# A nanobody against a phage P1-related protein

The surface covered by this nanobody belonged to a bacterial phage P1-related protein, whose sequence here may represent a single domain. It was a patch of helices and loops, mixing aromatic and aliphatic side chains with charged and polar ones.

Target sequence: MRNQPDWLPPLVLLEDCGGDWDRYLETIYAYFKKDFIDSRPLFRGRRIALKRHPVSQGKEATFWHMTSEGKDEATRTPDLRRCERIRWPRPIIEQADAQGLKVWVSVRNKEDRIHIWLEGEDYVVVLAKRKDYVLPWTAFLVIYEHTRRKLRKEFEAYSRSQV

Starting nanobody: QVQLVESGGGLVQPGGSLRLSCAASGFRVPWYPMTWVRQAPGKGPEWIAVIFMGLIEYRTDSTKGRFTISRDNAKNTLYLQMTSLKPEDTALYYCAKDRQIFGVSTIGYRGPGTQVTVSS

The two are predicted to dock like this:
């Protein structure tokens, strides 16, 4: 718990809302709005936009992607660990280069996806690369060692191809 | 708008089984604590079980081991599988979208319920 980098905001904990899920969900959405709707962050000079659709309960698709797991909108389930870190994607995106984070591009479903890996916290932010902007796609924790090894291989291969 | 509709109740003999369903609309079931509650005539509500984020908590000792809560996320539906039914299980059963994970449940929305009657 005490190994969190100083440049990241604190976790947003469910117990800080007294276990009230409706209040908690609105609290983490308010942080998401502040970071991605009410302001205009950049990634390497590119503007960050949002995937708005499908909208659910008045909230944008990017919000749900950032706070849940699963590939299908109908079957996605909330992930409390992702919810707790809702304040992390914004500074990770802005400070990726300054903090020396691993950044690489890989192809997913014939689209370029930018991965930003905070390796010490095993947290990955994924952006979809577009011509003139980037689109926050999802964020997740690296739980399994085989996944960690796969991500390192992808980063190393990408780094070699950029020489 | 939020809507919950229960089904699957009815008359059953002691020792029998029933599966109750709760079809939800207006929200996504996996995103909220969902619960089954029963209320017999002249008694207060009795919280049976809560399901949320892959965690299940059974809150009524007399139904533990006989009643199983589950959900189907693709169908946006909550289930209560009841086995070894007893006359004291006779009650109105309803599902609810709960807002409190710890402590006292605060029911935000509930369905009209489905009647379960266990008698020979």
């Amino acid at each position: 718990m005490r190994n969190q980098p100083d440049w990241l905001p604190p976790l947003v904990l469910l117990e800080d809302c007294g276990g009230d899920w409706d209040r908690y969900l609105e609290t983490i959405y308010a942080y998401f709005k502040k970071d991605f709707i009410d302001s205009r962050p950049l990634f390497r000079g590119r503007r960050i936009a949002l995937k708005r659709h499908p909208v659910s309960q008045g909230k944008e698709a990017t919000f749900w992607h950032m706070t849940s797991e699963g590939k299908d909108e109908a079957t996605r389930t909330p992930d409390l660990r992702r919810c707790e870190r809702i304040r992390w994607p914004r500074p990770i995106i802005e400070q990726a280069d300054a903090q020396g984070l691993k950044v690489w591009v890989s192809v997913r479903n014939k689209e370029d996806r930018i991965h930003i890996w905070l390796e010490g916290e095993d947290y990955v932010v994924v952006l979809a690369k577009r011509k003139d902007y980037v689109l926050p796609w999802t964020a997740f924790l690296v739980i399994y060692e085989h996944t960690r090894r796969k991500l390192r291989k992808e980063f190393e291969a990408y780094s070699r191809s950029q020489v | 708008q939020v809507q919950l509709v229960e089904s699957g109740g009815g008359l059953v003999q002691p020792g029998g089984s029933l599966r109750l369903s709760c079809a939800a609309s207006g929200f996504r079931v996996p995103w909220y604590p969902m619960t089954w509650v029963r209320q017999a005539p002249g008694k207060g509500p009795e919280w049976i079980a809560v399901i949320f984020m892959g965690l299940i908590e059974y809150r009524t000792d007399s139904t533990k081991g006989r009643f199983t809560i589950s959900r189907d996320n693709a169908k946006n539906t909550l289930y209560l599988q009841m086995t070894s039914l007893k006359p004291e299980d006779t009650a109105l059963y309803y599902c609810a979208k709960d807002r409190q994970i710890f402590g006292v449940s605060t029911i935000g929305y509930r369905g009209p319920g489905t009647q379960v009657t266990v008698s020979s």

The target's helices contributed W21, D22, R23, L25, W64, T67 and L80 to the patch, and its loops contributed G18 to D20, Q57, S68 and A74 to P78. Numbering runs sequentially along each chain, with no antibody scheme applied. Every change was made in the binder's three antigen-binding loops, CDR1 to CDR3, and each trial was compared with the reference, the best design up to that point. However plausible they seem, the structures and binding effects were all computed, and none was measured.

## The binder's three loops

Trial 1 made I101Q/F102I in CDR3, and predicted binding was reduced. A branched hydrocarbon became a polar amide, and its neighbour lost an aromatic ring. Neither the starting design nor the variant could be placed reliably on the target, so contacts offered no explanation.

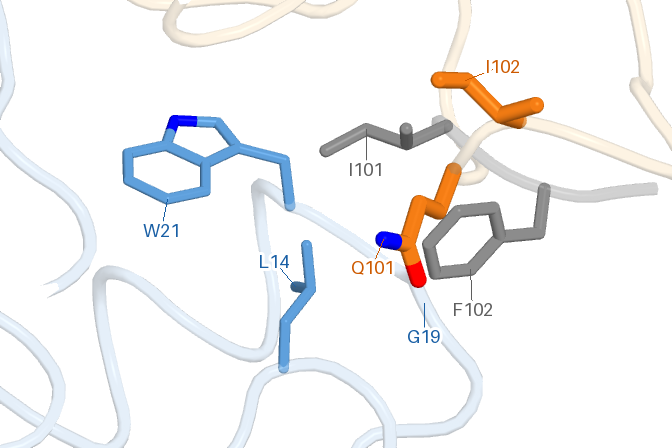
The binder's I101Q/F102I is shown with target L14, G19 and W21, with old side chains in gray, new ones in orange and target residues in blue. In every panel, a dashed line is a polar contact in that particular model; only those that persist from model to model count as bonds in the text.

With W31F/F52V in trial 2, computed binding went down. The pair shrank an aromatic side chain in CDR1 and removed one from CDR2. Less nonpolar surface was left to bury, although without a dependable model of the complex that was only a possible cause.

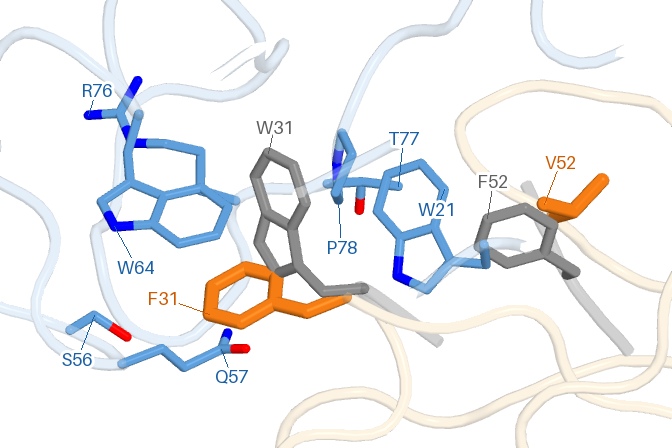
W31F/F52V is shown with target residues including W21, Q57, W64 and P78.

Trial 3, Q100L/I101R, was expected to hurt. It moved a hydrophobic side chain one place earlier in CDR3 and put a positive charge beside it. The binder's position remained uncertain, as did the reason for the result.

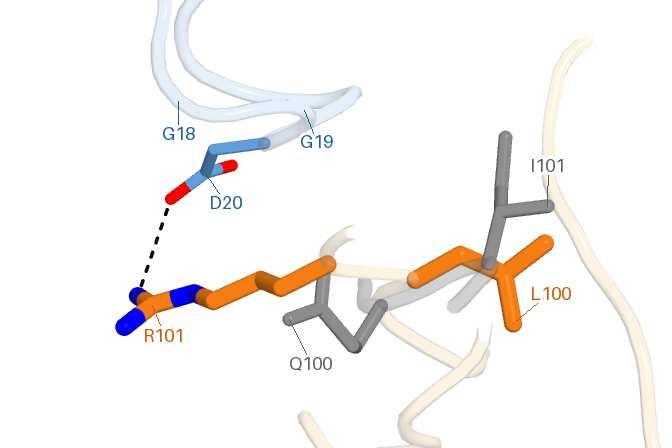
Q100L/I101R appears beside target G18, G19 and D20, with the old binder laid onto the new pose.

In trial 4, R28T/F52R reduced predicted binding. CDR1 gave up an arginine, while CDR2 gained one in place of a ring. Again there were no trustworthy contacts to interpret, and the starting design remained the reference.

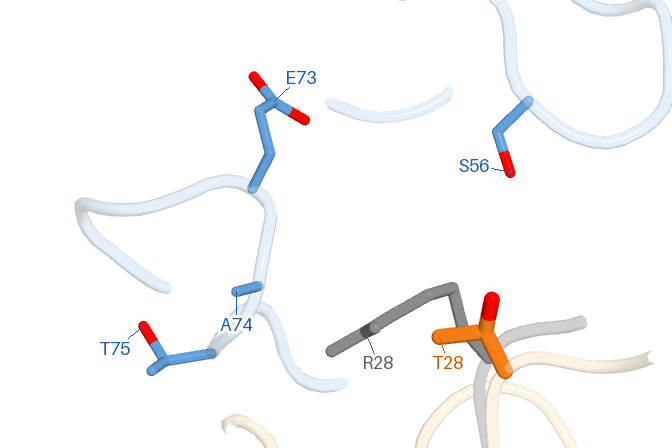
R28T is shown with target S56, E73, A74 and T75.

Trial 5 made the single CDR3 change F102N, and the modelled interface improved. The binder now had a credible placement, yet its N102 made no lasting contact with the target. A small polar amide may have suited an exposed position better than a phenyl ring, or altered the loop's shape, but contacts did not settle this. F102N was carried forward.

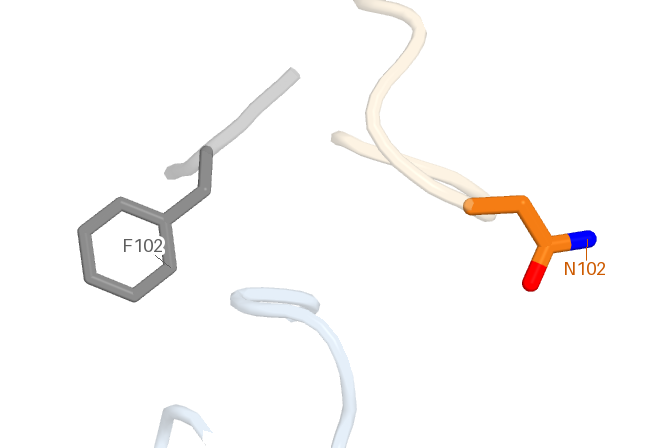
F102N is shown with the old binder laid onto the new pose and no target residue near enough to draw.

## Around target G19, D20 and W21

Trial 6 introduced I101Y in CDR3, and computed binding went down. In the reference, binder I101 only grazed target D20, and with tyrosine there the complex was no longer well defined. So faint a contact explained little, though the larger ring may have been hard to accommodate.

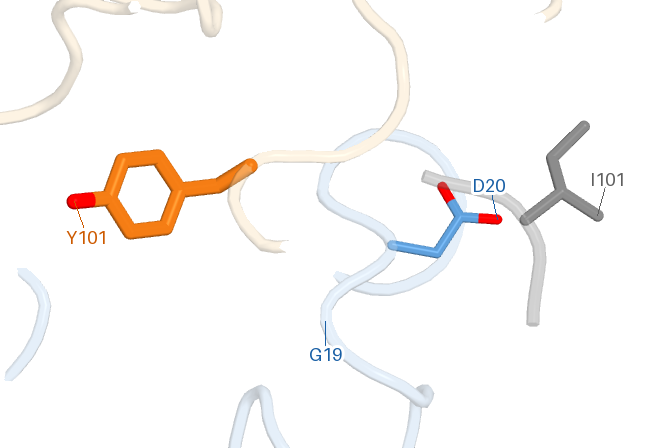
I101Y appears near target G19 and D20, with the variant laid onto the earlier design's pose.

After M53L/Q100F in trial 7, predicted binding was improved. In CDR2, M53 had rested against target W21, P78 and L80, and the shorter leucine kept W21 and P78. In CDR3, Q100 had merely brushed target G18, G19 and D20, whereas F100 lay against D20.

Neighbouring residues gained contacts too. Binder R99 formed a main-chain hydrogen bond with the backbone of target W21, and binder I101 formed one with the backbone of target G19 while packing against target L14. Such bonds depend on how a loop is positioned, which suggested that CDR3 had settled closer to the target. Neither change could be credited alone, and both entered the reference.

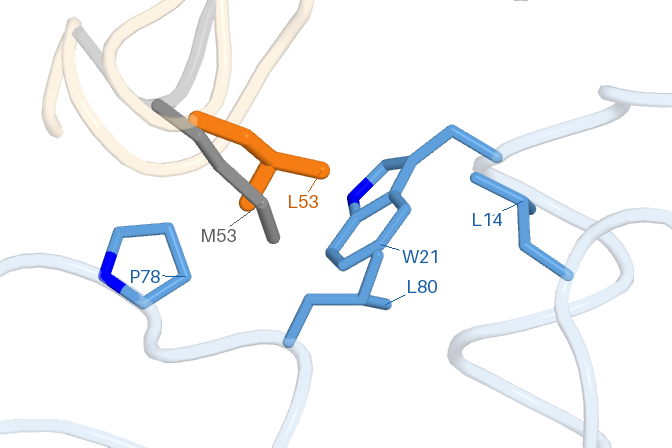
M53L is shown with target L14, W21, P78 and L80.

Trial 8 combined P33L in CDR1 with F52M in CDR2, and the modelled interface deteriorated sharply. Binder P33 and F52 had both leaned on target W21, and the variant had no reliable placement. Proline and phenylalanine offer rigid surfaces that fit well against a tryptophan ring, so more flexible replacements may have loosened that fit. Removing proline could also have reshaped CDR1.

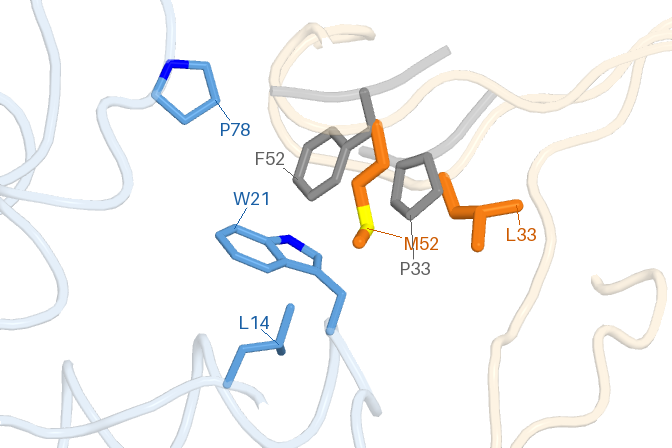
P33L/F52M is shown with target L14, W21 and P78.

The CDR2 pair F52I/L53F, in trial 9, was expected to hurt. Binder I52 still met target W21, and F53 kept target W21 and P78 while also reaching L80. Touching more of the target was therefore no guarantee of a better design. Isoleucine may have matched the tryptophan less well, or the new ring may have crowded its surroundings, but the contacts did not show which.

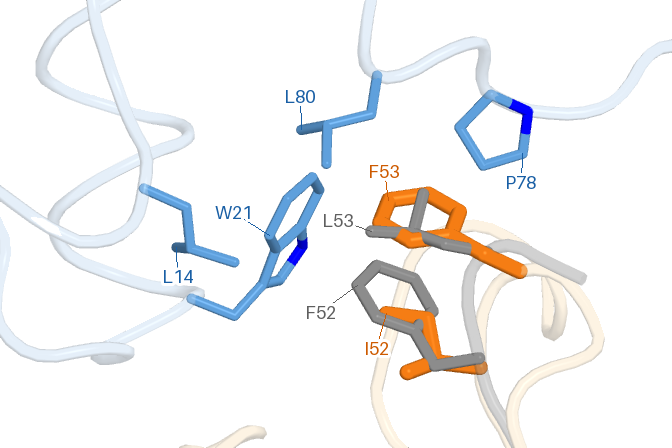
F52I/L53F is shown with target L14, W21, P78 and L80.

## CDR1 and CDR2 near target Q57, A74 and P78

In trial 10, R28P/F100D sent computed binding far down. R28, in CDR1, had lain against target A74 and hydrogen-bonded to its backbone, while binder F100 had covered target D20. The variant could not be positioned with confidence. An aspartate at binder position 100 would have brought a negative charge close to target D20, making repulsion a reasonable guess, although the two changes were not separated.

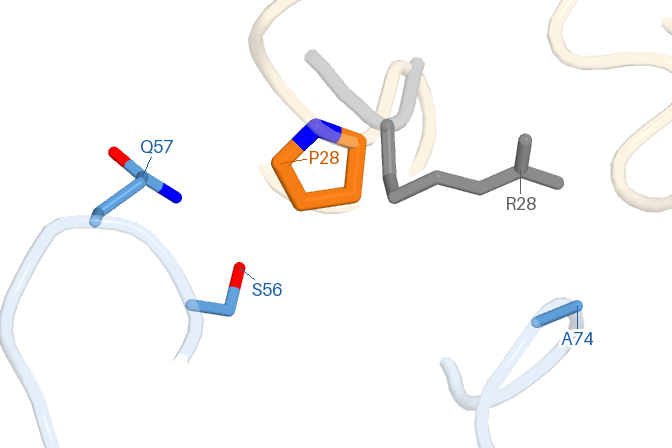
R28P is shown with target S56, Q57 and A74.

Trial 11 made Y32F/F100N, and predicted binding was greatly reduced. Y32, in CDR1, had packed against target W21 and Q57 and formed a hydrogen bond with Q57. Phenylalanine lacks tyrosine's hydrogen-bonding hydroxyl, and asparagine at binder position 100 offered less surface to target D20. Either loss could have contributed, and no dependable complex remained to distinguish them.

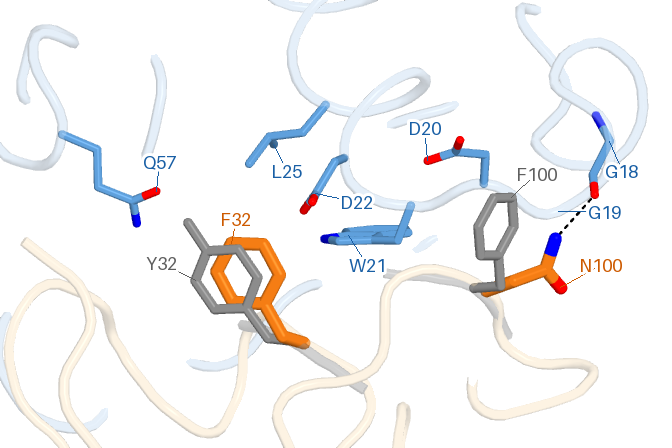
Y32F/F100N is shown with target residues including D20, W21, D22, L25 and Q57.

With R28I/F52I in trial 12, the modelled interface deteriorated severely. The binder lost the arginine that bonded to target A74 and the ring that rested on target W21, and its placement became uncertain. F52I had been compatible with a defined complex in trial 9, so R28I or the particular combination may have caused the larger drop.

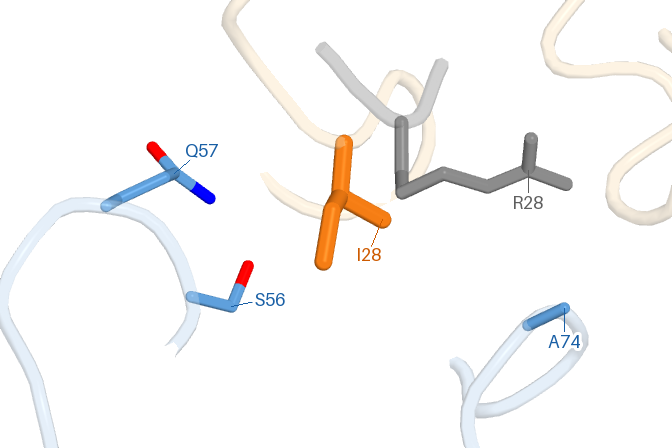
R28I is shown with target S56, Q57 and A74.

Trial 13, L53Y/I101M, was expected to hurt badly. Binder L53 had sat against target W21 and P78, and binder I101 against target L14, with its backbone bonded to G19. No convincing arrangement emerged for the variant. Together with trial 9, this hinted that binder position 53 suited an aliphatic side chain better than a ring, although both trials carried a second change.

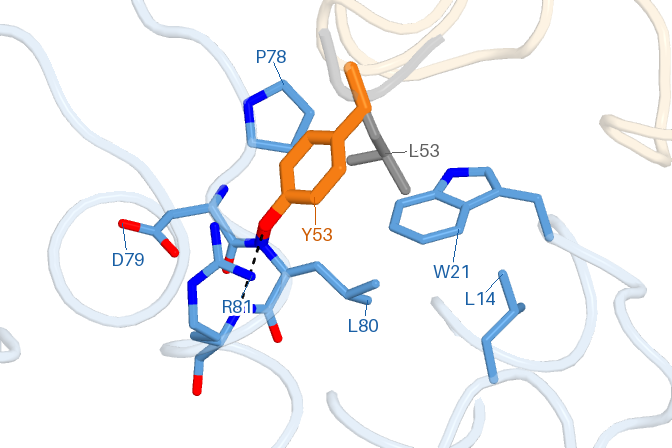
L53Y is shown with target L14, W21 and P78 to R81.

## CDR3 along target G18 to D22

Trial 14 introduced F100V/N102R, and computed binding went down steeply. Binder F100 had packed against target D20, while N102 had only skimmed target G18 and G19. The variant's position was unresolved. Valine may have been too short to replace the ring, or arginine too bulky beside the target's glycines. Every replacement of F100 had fared poorly, but none had been made alone.

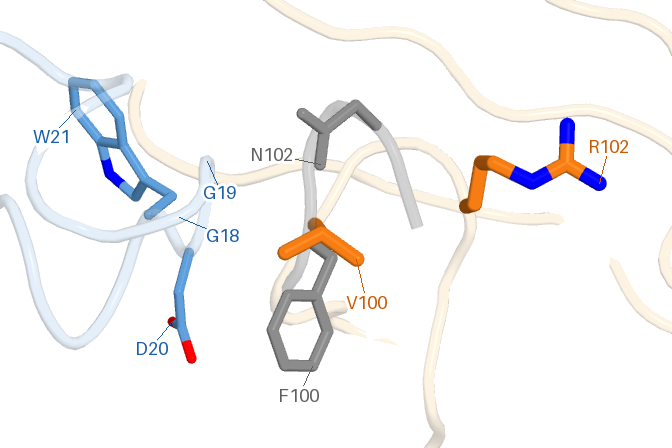
F100V/N102R is shown with target G18, G19, D20 and W21.

Trial 15 repeated I101Y on the current reference, and predicted binding was reduced. Binder Y101 retained the backbone hydrogen bond to target G19 but lost isoleucine's packing against target L14. This single change separated a residue's two roles: the main-chain bond survived substitution, while the side-chain fit did not. The compact isoleucine probably matched the target's leucine better.

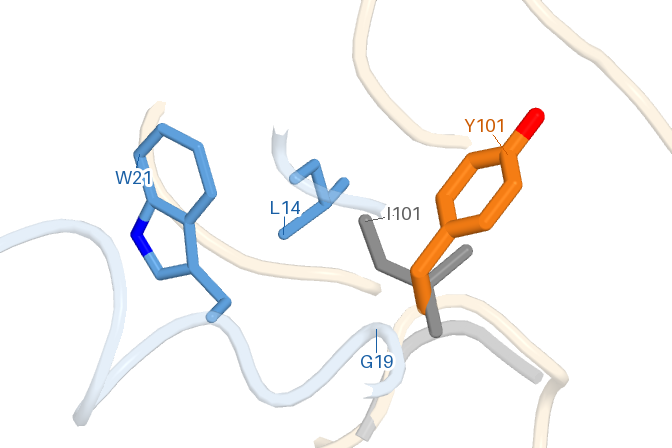
I101Y is shown with target L14, G19 and W21.

In trial 16, D98V/G108Q improved the modelled interface. Neither CDR3 position had touched the target steadily, and both new side chains made only glancing contact with target D22. The larger differences lay elsewhere. Binder K97 gained a salt bridge to target D22, binder Y32 packed against that same aspartate, and binder W31 packed against target W21. In exchange, the binder lost the packing of Y32 on target Q57 and of P33 on target W21, along with R99's backbone bond to W21.

Removing a negative charge near target D22 may have helped the lysine pair with it, but a contribution from G108Q could not be excluded. Both changes were kept.

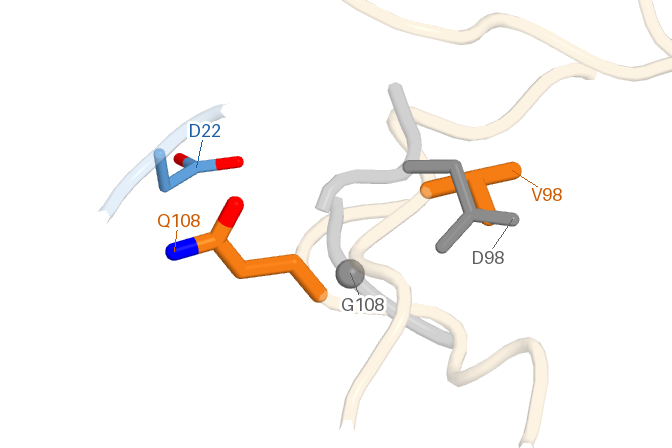
D98V/G108Q is shown with target D22.

## CDR1 between target Q57 and T77

Trial 17 made R28P/P30G in CDR1, and computed binding went up. Binder P28 packed against target Q57, giving up arginine's contact and hydrogen bond with target A74. Binder P30 had rested on target T77, whereas G30 only brushed T77 and P78. Proline restricts a backbone and glycine frees it, so the pair may have let the loop adopt a better shape, and this design became the reference.

R28P had also appeared in trial 10. Its presence here showed that the arginine was dispensable in this setting and cast more suspicion on F100D, though the surrounding sequence differed.

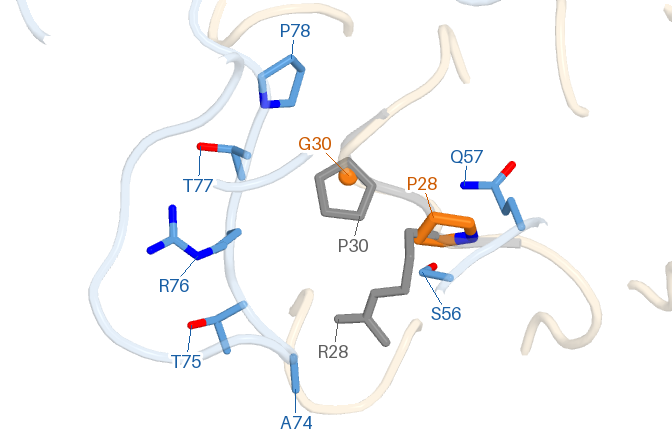
R28P/P30G is shown with target S56, Q57 and A74 to P78.

With Y32H in trial 18, predicted binding was greatly reduced. Binder Y32 had packed against target W21, D22 and L25 and hydrogen-bonded to Q57. Histidine managed only faint contact with target W21, D22 and Q57. Its smaller ring apparently could not both fill the space and reach the polar partner. Because the change came alone, the loss could be assigned to this position, and tyrosine stayed.

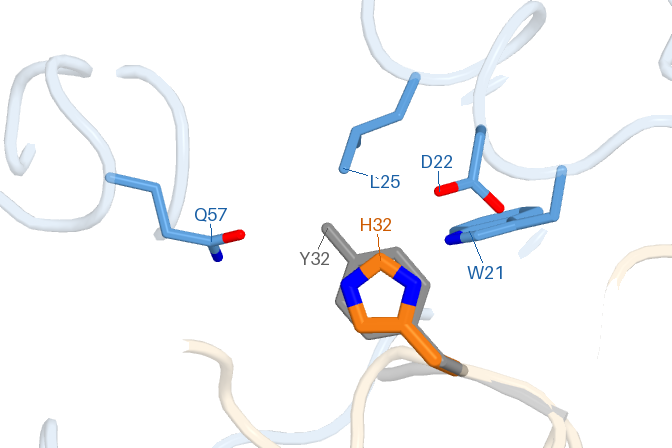
Y32H is shown with target W21, D22, L25 and Q57.

## The whole interface

The best design was the one from trial 17, carrying R28P/P30G/M53L/D98V/Q100F/F102N/G108Q. Its predicted binding was greatly improved over the start, although confidence in the modelled interface was only moderate.

Final nanobody: QVQLVESGGGLVQPGGSLRLSCAASGFPVGWYPMTWVRQAPGKGPEWIAVIFLGLIEYRTDSTKGRFTISRDNAKNTLYLQMTSLKPEDTALYYCAKVRFINGVSTIQYRGPGTQVTVSS

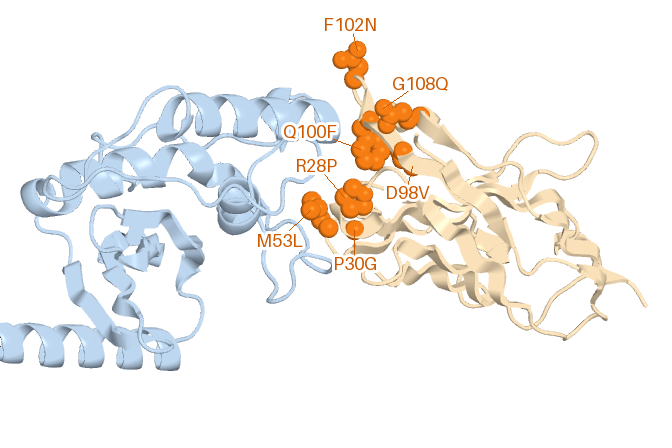
The final complex is shown with the target in pale blue, the binder in pale orange and side chains that differ from the start as orange spheres.

The predictions favored a binder that surrounded target W21 with aromatic and aliphatic side chains, namely W31, Y32, F52 and L53. Binder W31 also lay against target L25, W64, T67, S68, T77 and P78, and formed hydrogen bonds with target W21 and the backbone of R76, though it was never changed alone. Tyrosine at binder position 32 had the clearest support, combining broad packing with a hydrogen bond to target Q57. Nearby, the binder's P28 and G30 were favored as a pair.

At the target's acidic edge, the preferred design offered positive charges, with binder K97 bridging to target D22 and binder R99 to target D20. The rest of its CDR3 included uncharged V98 and Q108, an aromatic F100, a branched I101 and a small polar N102.

On the binder, the predictions argued most directly against histidine at 32, tyrosine at 101 and phenylalanine at 102. More tentatively, since the evidence came from paired changes, they disfavored replacing P33, F52 or F100, putting a ring at 53, and placing acidic side chains near target D20 and D22.